Mutations in an antibody Fv against an HxlR family regulator

The target was an HxlR family transcriptional regulator from Bacillota: MSKLKEEYSYSLDIYMDLIGGKWKLRILYHLSNGTKRFGELKKLLGSITEKTLTQQLRELEQDKLIIRTVYNEVPPRVEYSMAEYCTDLLPIFKEICIWSIKYAKDNNIQINS

The starting antibody Fv was: VH: EVQLVQSGAEVKKPGESLKISCKGSGYNISKHYAAWVRQMPGKGLEWMGMIYLKRSITRYSPSFQGQVTISADKSITTAYLQWSSLKASDTAMYYCARYLWTFNSESWYWGQGTLVTVSS VL: DIVMTQTPLSSPVTLGQPASISCRSSQSLLDGFGDMDLSWLQQRPGQPPRLLIYKASNRASGVPDRFSGSGAGTDFTLKISRVEAEDVGVYYCMQGLMYPYTFGGGTKVEIK

Predicted complex (target, then binder):
């Protein structure tokens, strides 16, 4: 179910509705490295539940941020890939990460893997 | 397969301008960063800066800020490195490198290099 | 700037024997998504650099399995399990975490 509205008062709220939350940015990051299956994404994301990942992927597909491809096999093979126009977000994500690392260093916040 | 082809070797005199090129082919290169890397004779590698080809967003190493211009053509298939006034110390091999829009990606590709010689 | 320090500067190796190259960074290379932003490059004589390892330990496509990367935080290692004649060249580590991107000084691998 898409969270998008037909109109917004502030442009930043569009971003928050599209990619806000814990998981969608991380999903997009992993898909930027290539096409993935559900199990691969679940493993990469660690603690995400199957129910949560299913819902996140459905919302991303509805918002056209990812493409879900179903191959006619038994059982069906399903793959996910990043939509073309999401590529413009990647430089922005890089800059956010750089800023966050500097903020953490300047404020003695530990970043653990 | 991704291929990067750089323009040919250049022999120049101090004070002359120069624009060298790196043309990409083989996939959707508009989603790439293009980086320029200098290797002075007998020395290691130095990152000069980069451009995100699709949006022409540039980032320079402080050592090269104001010394060179990095740009791309309108078709976003070719990246350029440009000097307004060459110095003898600009004599080096210049590599272009392309990588996908992701950071820390396996998709690093390198051009063959362009030798620039600046001497009187 | 993140300083990248490689050792040794030169690594003469008997054909078929292992080689090990160390890279240290002046700060952690942990990126915003939990990966180490450390790559290893190979530059054979007269050739451009070639990607060997990304994310500290992942081999790039087409790279032989005798190459392996390891390490985390600030300390990283490239190993060649059995050096072949084609492995002669200079090896560089590179960080892509923070601008400007920086390289180690290089390690020359040669057959003795």
């Amino acid at each position: 179910m898409s969270k998008l509205k037909e109109e917004y008062s502030y442009s930043l709220d569009i971003y928050m509705d599209l990619i806000g939350g814990k998981w969608k940015l991380r999903i997009l990051y992993h898909l930027s490295n290539g096409t993935k299956r559900f199990g691969e994404l679940k493993k990469l994301l660690g603690s995400i539940t199957e129910k949560t990942l299913t819902q996140q992927l459905r919302e991303l597909e509805q918002d056209k941020l990812i493409i879900r491809t179903v191959y006619n096999e038994v059982p069906p093979r399903v793959e996910y890939s990043m939509a073309e126009y999401c590529t413009d977000l990647l430089p922005i994500f890089k800059e956010i990460c750089i800023w966050s690392i500097k903020y953490a260093k300047d404020n003695n916040i530990q970043i653990n893997s | 397969e991704v291929q990067l082809v750089q323009s040919g070797a250049e022999v120049k005199k101090p004070g002359e301008s120069l624009k060298i090129s790196c043309k990409g082919s083989g996939y959707n290169i508009s989603k790439h960063y293009a980086a320029w890397v200098r290797q002075m004779p007998g020395k290691g590698l130095e990152w000069m800066g980069m451009i995100y080809l699709k949006r022409s967003i540039t980032r320079y190493s402080p050592s090269f800020q104001g010394q060179v211009t990095i740009s791309a053509d309108k078709s976003i298939t070719t990246a350029y490195l440009q000097w307004s006034s060459l110095k003898a110390s600009d004599t080096a091999m210049y590599y272009c490198a392309r990588y996908l829009w992701t950071f820390n990606s396996e998709s690093w590709y390198w051009g063959q290099g362009t030798l620039v010689t600046v001497s009187s | 700037d993140i300083v990248m320090t490689q050792t040794p500067l030169s690594s003469p190796v008997t054909l078929g024997q292992p080689a090990s190259i160390s890279c240290r960074s002046s700060q952690s290379l942990l990126d915003g998504f939990g990966d180490m932003d450390l790559s290893w490059l190979q530059q054979r004589p007269g050739q451009p650099p070639r990607l060997l390892i990304y994310k500290a330990s992942n081999r790039a496509s087409g790279v032989p399995d005798r190459f392996s990367g390891s390490g985390a935080g600030t300390d990283f290692t490239l190993k060649i399990s059995r050096v072949e004649a084609e492995d002669v060249g200079v090896y560089y580590c590179m960080q892509g975490l923070m601008y400007p991107y920086t390289f180690g000084g290089g390690t020359k691998v040669e057959i003795k």

All structures and outcomes here came from computation, not from laboratory measurement.

The first mutant was VL F33->L/Y99->N (numbering is sequential along each chain). In the parent sequence, VL F33 lay against target L25, Y29 and C97, and VL Y99 against target I98. The pair was predicted to weaken binding greatly. No reliable model of the complex emerged. Losing two aromatic rings probably cost nonpolar packing, although the share of each was unknown.

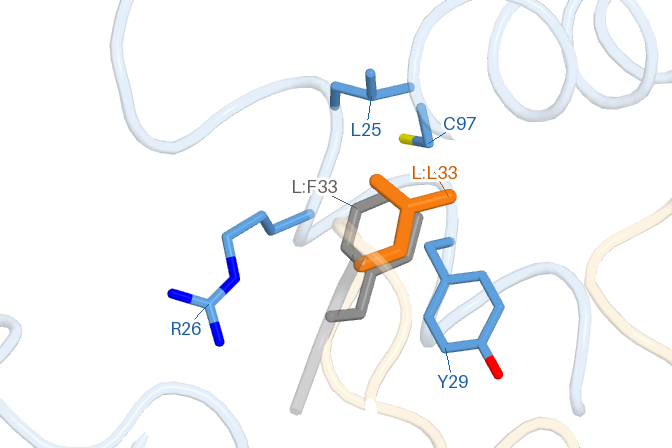
VL F33->L, with the old side chain in gray, the new one in orange, and target L25, R26, Y29 and C97 in blue. Only one of the repeated predictions is pictured each time, with dashes for its possible hydrogen bonds; the text follows the consensus of the predictions, so the two can differ.

VL F33->M/D35->V replaced the same phenylalanine along with an aspartate that hydrogen-bonded to target Y29. This mutant scored below the parent sequence, and its position on the target was uncertain. Methionine has no flat ring and the valine side chain cannot accept a hydrogen bond, so either mutation could have loosened the hold on target Y29.

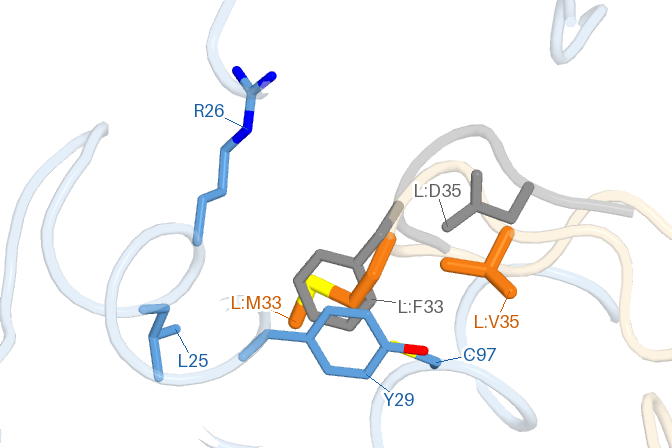
VL F33->M/D35->V beside target L25, R26, Y29 and C97.

In VH F103->P/VL Y99->Q, the phenylalanine had made no consistent contact with the target, while the tyrosine had rested on target I98. The combination was computed to be unfavorable. Its contacts could not be assigned, but glutamine may have been too polar a partner for isoleucine, or proline may have distorted CDR-H3.

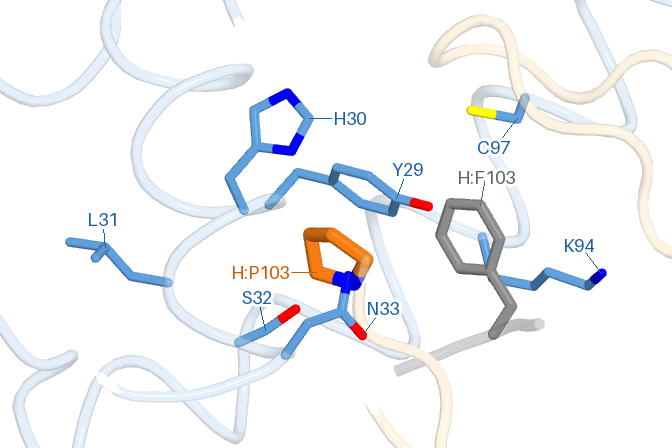
VH F103->P, laid onto the pose of the parent sequence, with target Y29, S32, N33, K94 and C97.

VH N104->E altered a single CDR-H3 residue that had no persistent partner on the target. The mutant was a poorer predicted binder and could not be placed with confidence. The contacts did not explain this result, though the longer, charged side chain may have been hard to accommodate.

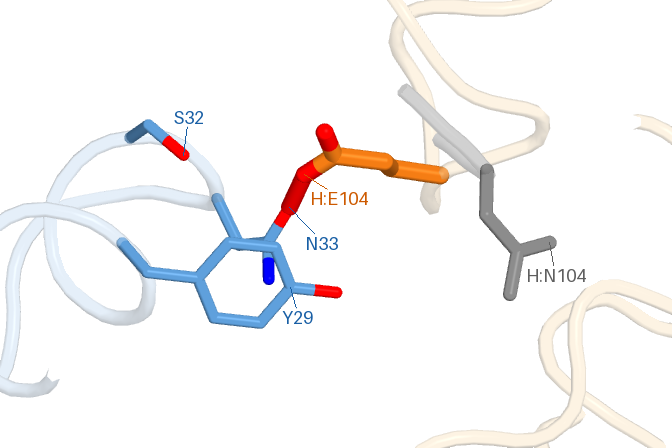
VH N104->E near target Y29, S32 and N33.

VH Y33->I/R59->L exchanged a ring that sat on target P91 and an arginine that formed a salt bridge with target E95. Predicted binding was essentially unchanged, and the parent sequence was kept. Neither new side chain made a lasting contact. The salt bridge from VH R55 to target D88 also disappeared, as did the packing of VL L30 on target I111 and N112. These interactions apparently added little on balance in this background.

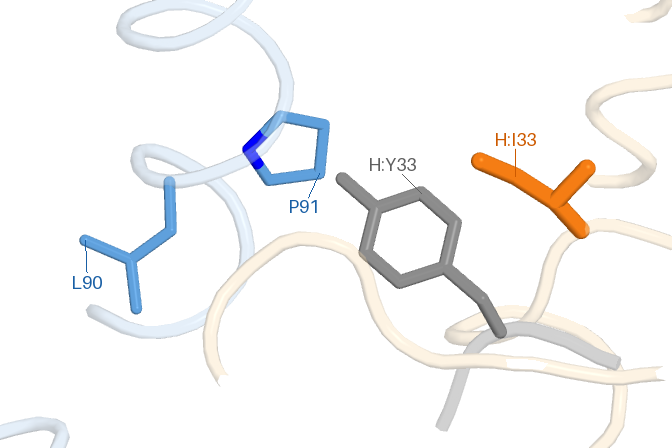
VH Y33->I with target L90 and P91.

VL M36->R/M98->E put charges in place of two methionines. VL M36 had no regular target contact, whereas VL M98 leaned on target I98 and I101. The mutations were predicted to weaken binding, and the bound arrangement was unresolved. A carboxylate would be a poor match for two isoleucines, but the arginine might also have disturbed CDR-L1.

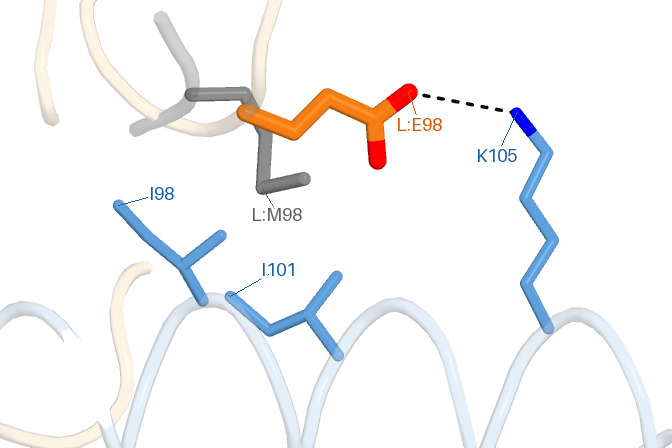
VL M98->E with target I98, I101 and K105.

VH R59->S/VL L30->D replaced the arginine paired with target E95 and a leucine that touched target I111, N112 and S113. The mutant scored about level with the parent sequence and was not carried forward. The serine found no partner, while VL D30 hydrogen-bonded to target S113, including its backbone. The VL G34 backbone bonded to that residue too, VH Y33 bonded to target E95, and VL Q27 met target K105. Meanwhile VL F33 lost target L25, and VL M98 lost target I98. The gains and losses may have canceled.

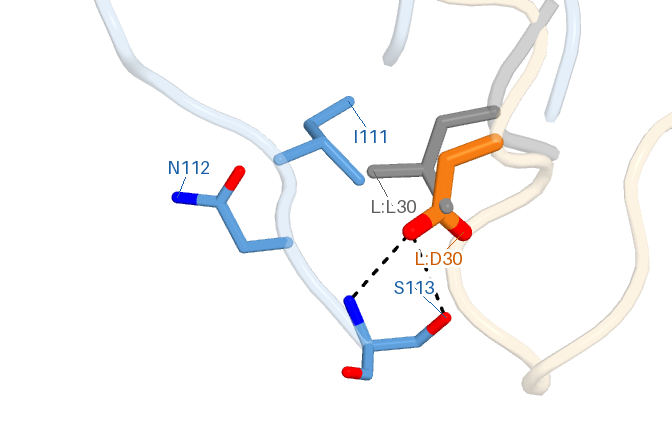
VL L30->D beside target I111, N112 and S113.

VL G96->E/Y99->I changed two CDR-L3 residues: a glycine whose backbone hydrogen-bonded to target K94, and the tyrosine on target I98. This was a far poorer predicted binder, with no dependable structure. Although glutamate can pair with lysine, there may have been no room for a side chain at the glycine position. Isoleucine may also have failed to replace the broad face of the ring.

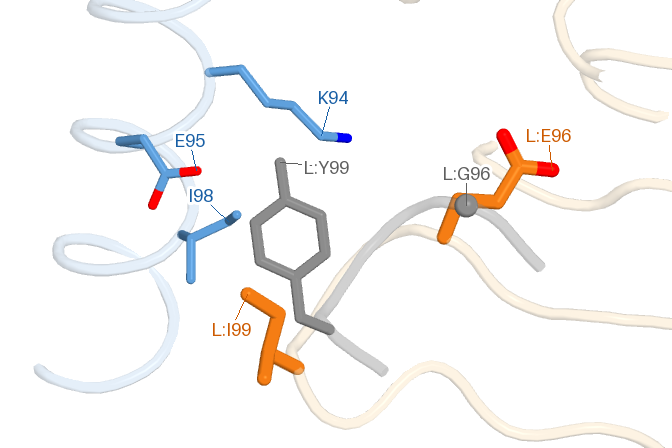
VL G96->E/Y99->I with target K94, E95 and I98.

In VH K31->H/VL D31->N, the lysine had packed against target E84 and formed a salt bridge with it, and the aspartate had only grazed target Y29. The pair was computed to be favorable and became the parent sequence. VH H31 kept just a marginal contact with target E84, but VL N31 hydrogen-bonded to target Y29. Target D88 gained a hydrogen bond from VH Y52 and packing from VH R55, while VL L30 lost target N112. The neutral amide may have suited the tyrosine better, or the closer fit around target D88 may have helped; neither mutation was tested alone.

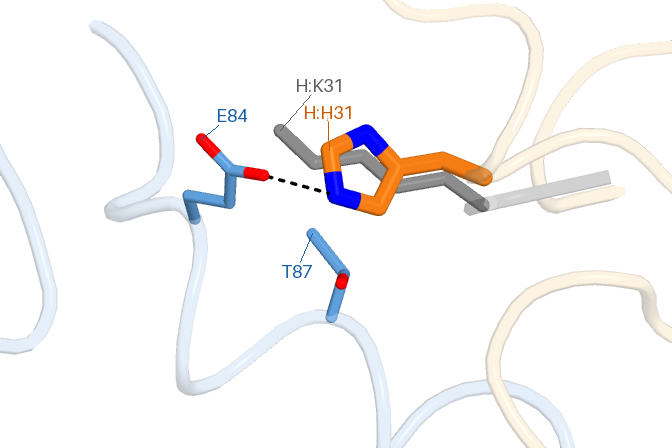
VH K31->H with target E84 and T87.

VH S105->G/VL M98->E removed a serine that brushed target N33 and the methionine that now lay across target I98, I101 and K102. The mutant scored far below the parent sequence, and its contacts were uncertain. This second setback involving VL E98 suggested that the site preferred a nonpolar side chain despite the nearby lysine. Glycine could have added to the cost by making CDR-H3 more flexible.

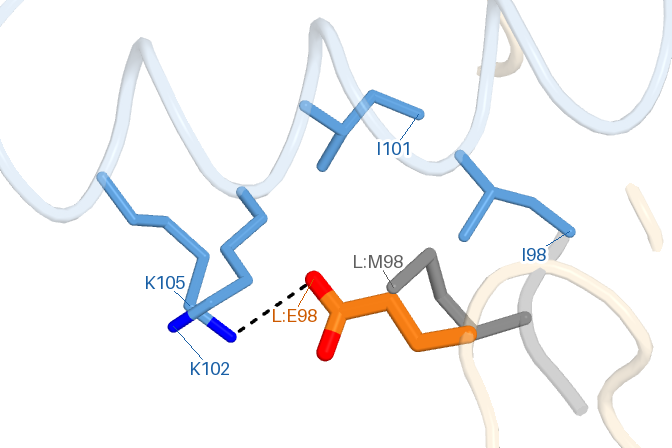
VL M98->E with target I98, I101, K102 and K105.

VH K54->G removed a CDR-H2 side chain that packed and formed a salt bridge with target D88, and that hydrogen-bonded to target T87 and the backbone of target E84. The mutation was predicted to weaken binding. Glycine kept none of these contacts, and neighboring VH R55 also lost its packing and salt bridge with target D88. VH H31 gained packing and a hydrogen bond at target T87, evidently too little to compensate. The lysine thus seemed to organize a polar network around this acidic patch.

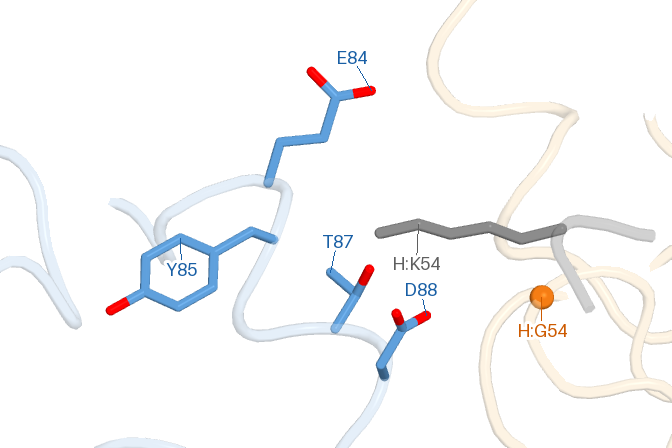
VH K54->G with target E84, Y85, T87 and D88.

In VH W101->R/VL S28->M, the tryptophan had pressed against target S32 and L90, while the serine had no stable contact. The result was computed to be strongly unfavorable, and no trustworthy complex was obtained. Placing a charge where a ring had covered target L90 was the likelier cause, though the two mutations were not separated.

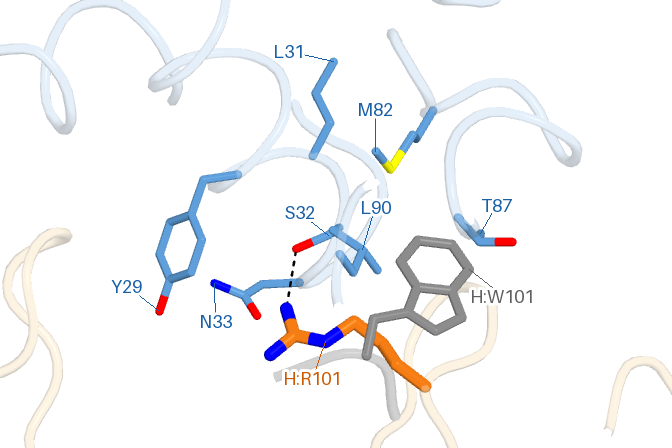
VH W101->R among target Y29, S32, N33, M82, T87 and L90.

VL F33->L/Y101->H replaced the phenylalanine, now spanning target L25, R26, Y29 and C97, and a tyrosine that scarcely reached target K94. The mutant was a poorer predicted binder. Leucine retained only target Y29, and histidine made no sustained contact. The smaller footprint suggested that nonpolar character alone was not enough at VL position 33 and that the breadth of the ring mattered, although the histidine may have contributed.

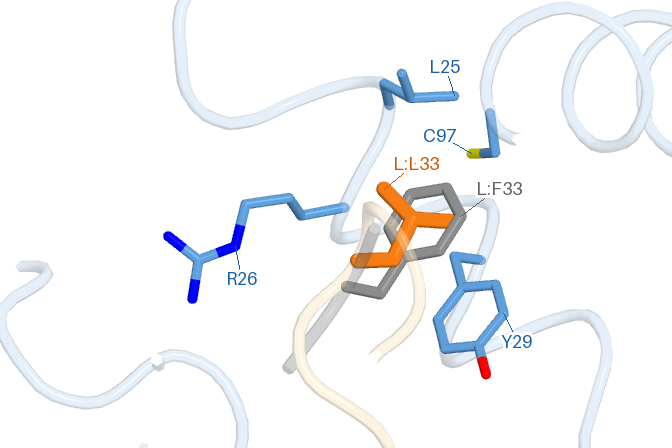
VL F33->L with target L25, R26, Y29 and C97.

VH N104->S/VL L97->T changed an asparagine in glancing contact with target Y29 and N33, and a leucine that lay on target I101 while its backbone bonded to target K94. The pair was predicted to weaken binding sharply. The modelled placement was too uncertain to interpret. Threonine, shorter and branched near the backbone, could have compromised both roles of the leucine, but the earlier glutamate mutant had shown that VH position 104 was also sensitive.

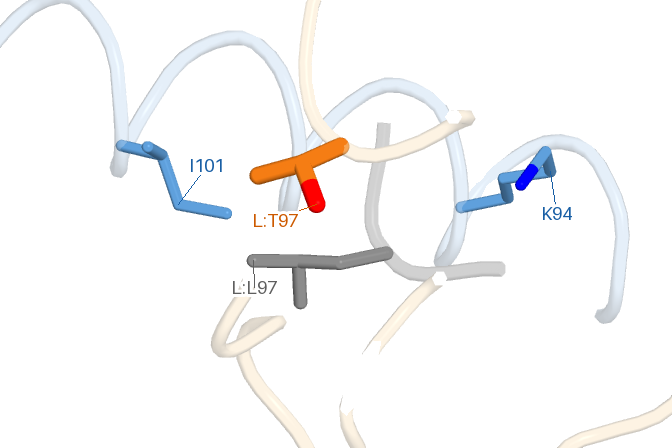
VL L97->T with target K94 and I101.

VH W101->Y/VL L30->D replaced the tryptophan on target S32 and L90 and the leucine that by now touched only target S113. This mutant scored above the parent sequence and took its place. VH Y101 kept both contacts, consistent with a site suited to an aromatic ring. VL D30 packed against target I111 and again hydrogen-bonded to target S113 and its backbone, with the VL G34 backbone adding another bond to that serine. VH K54 gained packing on target E84 and VH I57 on target P91, while VL F33 lost target L25. Polar bonds to the end of the target chain may have helped, but VL D30 had brought no net gain when paired with VH R59->S, so the credit could not be assigned.

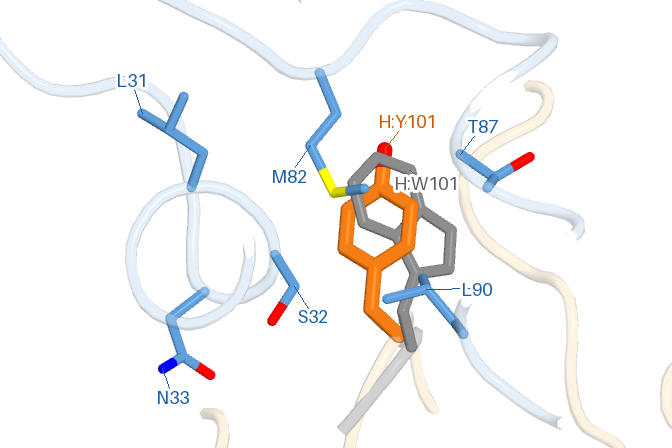
VH W101->Y among target S32, N33, M82, T87 and L90.

VH T102->P replaced a CDR-H3 threonine that hydrogen-bonded to target N33. This single mutation was predicted to strengthen binding greatly and was retained. Proline settled against target L90 and K94, and its neighbors gained contacts: VH Y101 with target M82, VH F103 with target C97, and VH N104 through a hydrogen bond to the backbone of target S32. VH K54 gave up its contacts with target E84, and VH I57 left target P91. Proline probably supplied nonpolar surface while holding the loop in a shape that fitted the target helices.

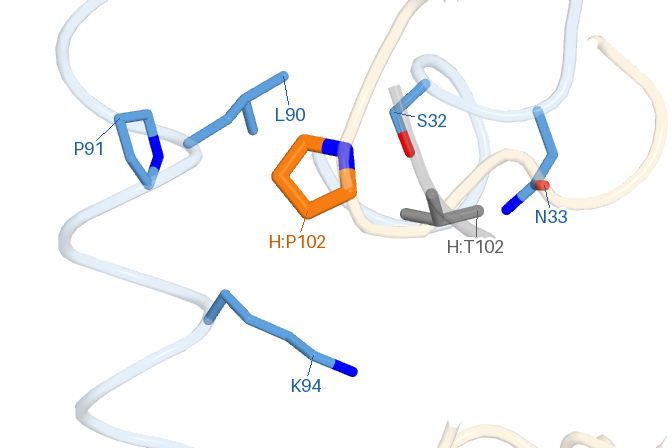
VH T102->P with target S32, N33, L90, P91 and K94.

The best design combined VH K31->H/W101->Y/T102->P with VL L30->D/D31->N. It was a far better predicted binder than the starting Fv, and its interface was modelled with confidence. Its sequence was: VH: EVQLVQSGAEVKKPGESLKISCKGSGYNISHHYAAWVRQMPGKGLEWMGMIYLKRSITRYSPSFQGQVTISADKSITTAYLQWSSLKASDTAMYYCARYLYPFNSESWYWGQGTLVTVSS VL: DIVMTQTPLSSPVTLGQPASISCRSSQSLDNGFGDMDLSWLQQRPGQPPRLLIYKASNRASGVPDRFSGSGAGTDFTLKISRVEAEDVGVYYCMQGLMYPYTFGGGTKVEIK

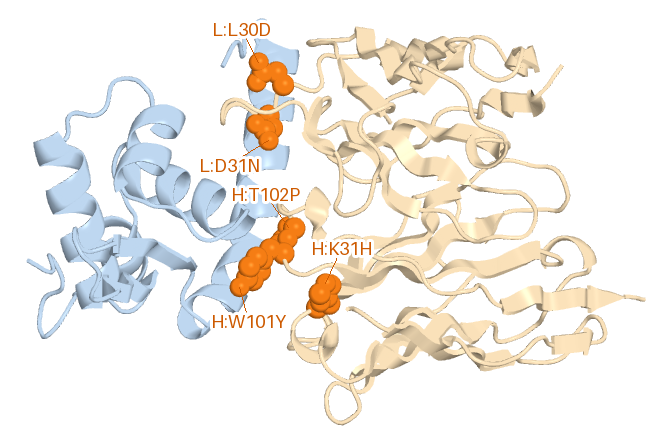
The whole final complex, with the target in pale blue, the Fv in pale orange, and side chains that differ from the start as orange spheres.

Overall, the predictions favored a binder that covered the target's helical surface with rings and nonpolar side chains. In CDR-H3 this meant an aromatic residue at VH 101 against target S32, M82 and L90, proline at VH 102 against target L90 and K94, and VH F103 against target Y29, F93, K94 and C97. The proline was the only gain traced to a single mutation. VL F33 covered target R26, Y29, F93 and C97, while VL L97, M98 and Y99 lined the helix from target K94 to K102. The backbones of VL G96 and L97 hydrogen-bonded to target K94.

Around this core, the predictions favored matched polar groups. VH K54, supported by VH Y52 and R55, engaged target T87 and D88; VL N31 and D35 bonded to target Y29; and VL D30 bonded to target S113. Salt bridges were not equally valuable, since those from VH K31 and R59 were lost in paired mutations with no net predicted penalty. The clearest changes to avoid were glycine at VH 54 and glutamate at VH 104. Paired mutations argued, less directly, against charge at VH 101 or VL 98, loss of the rings at VL 33 and 99, proline at VH 103, a bulky residue at VL 96, and a short polar one at VL 97.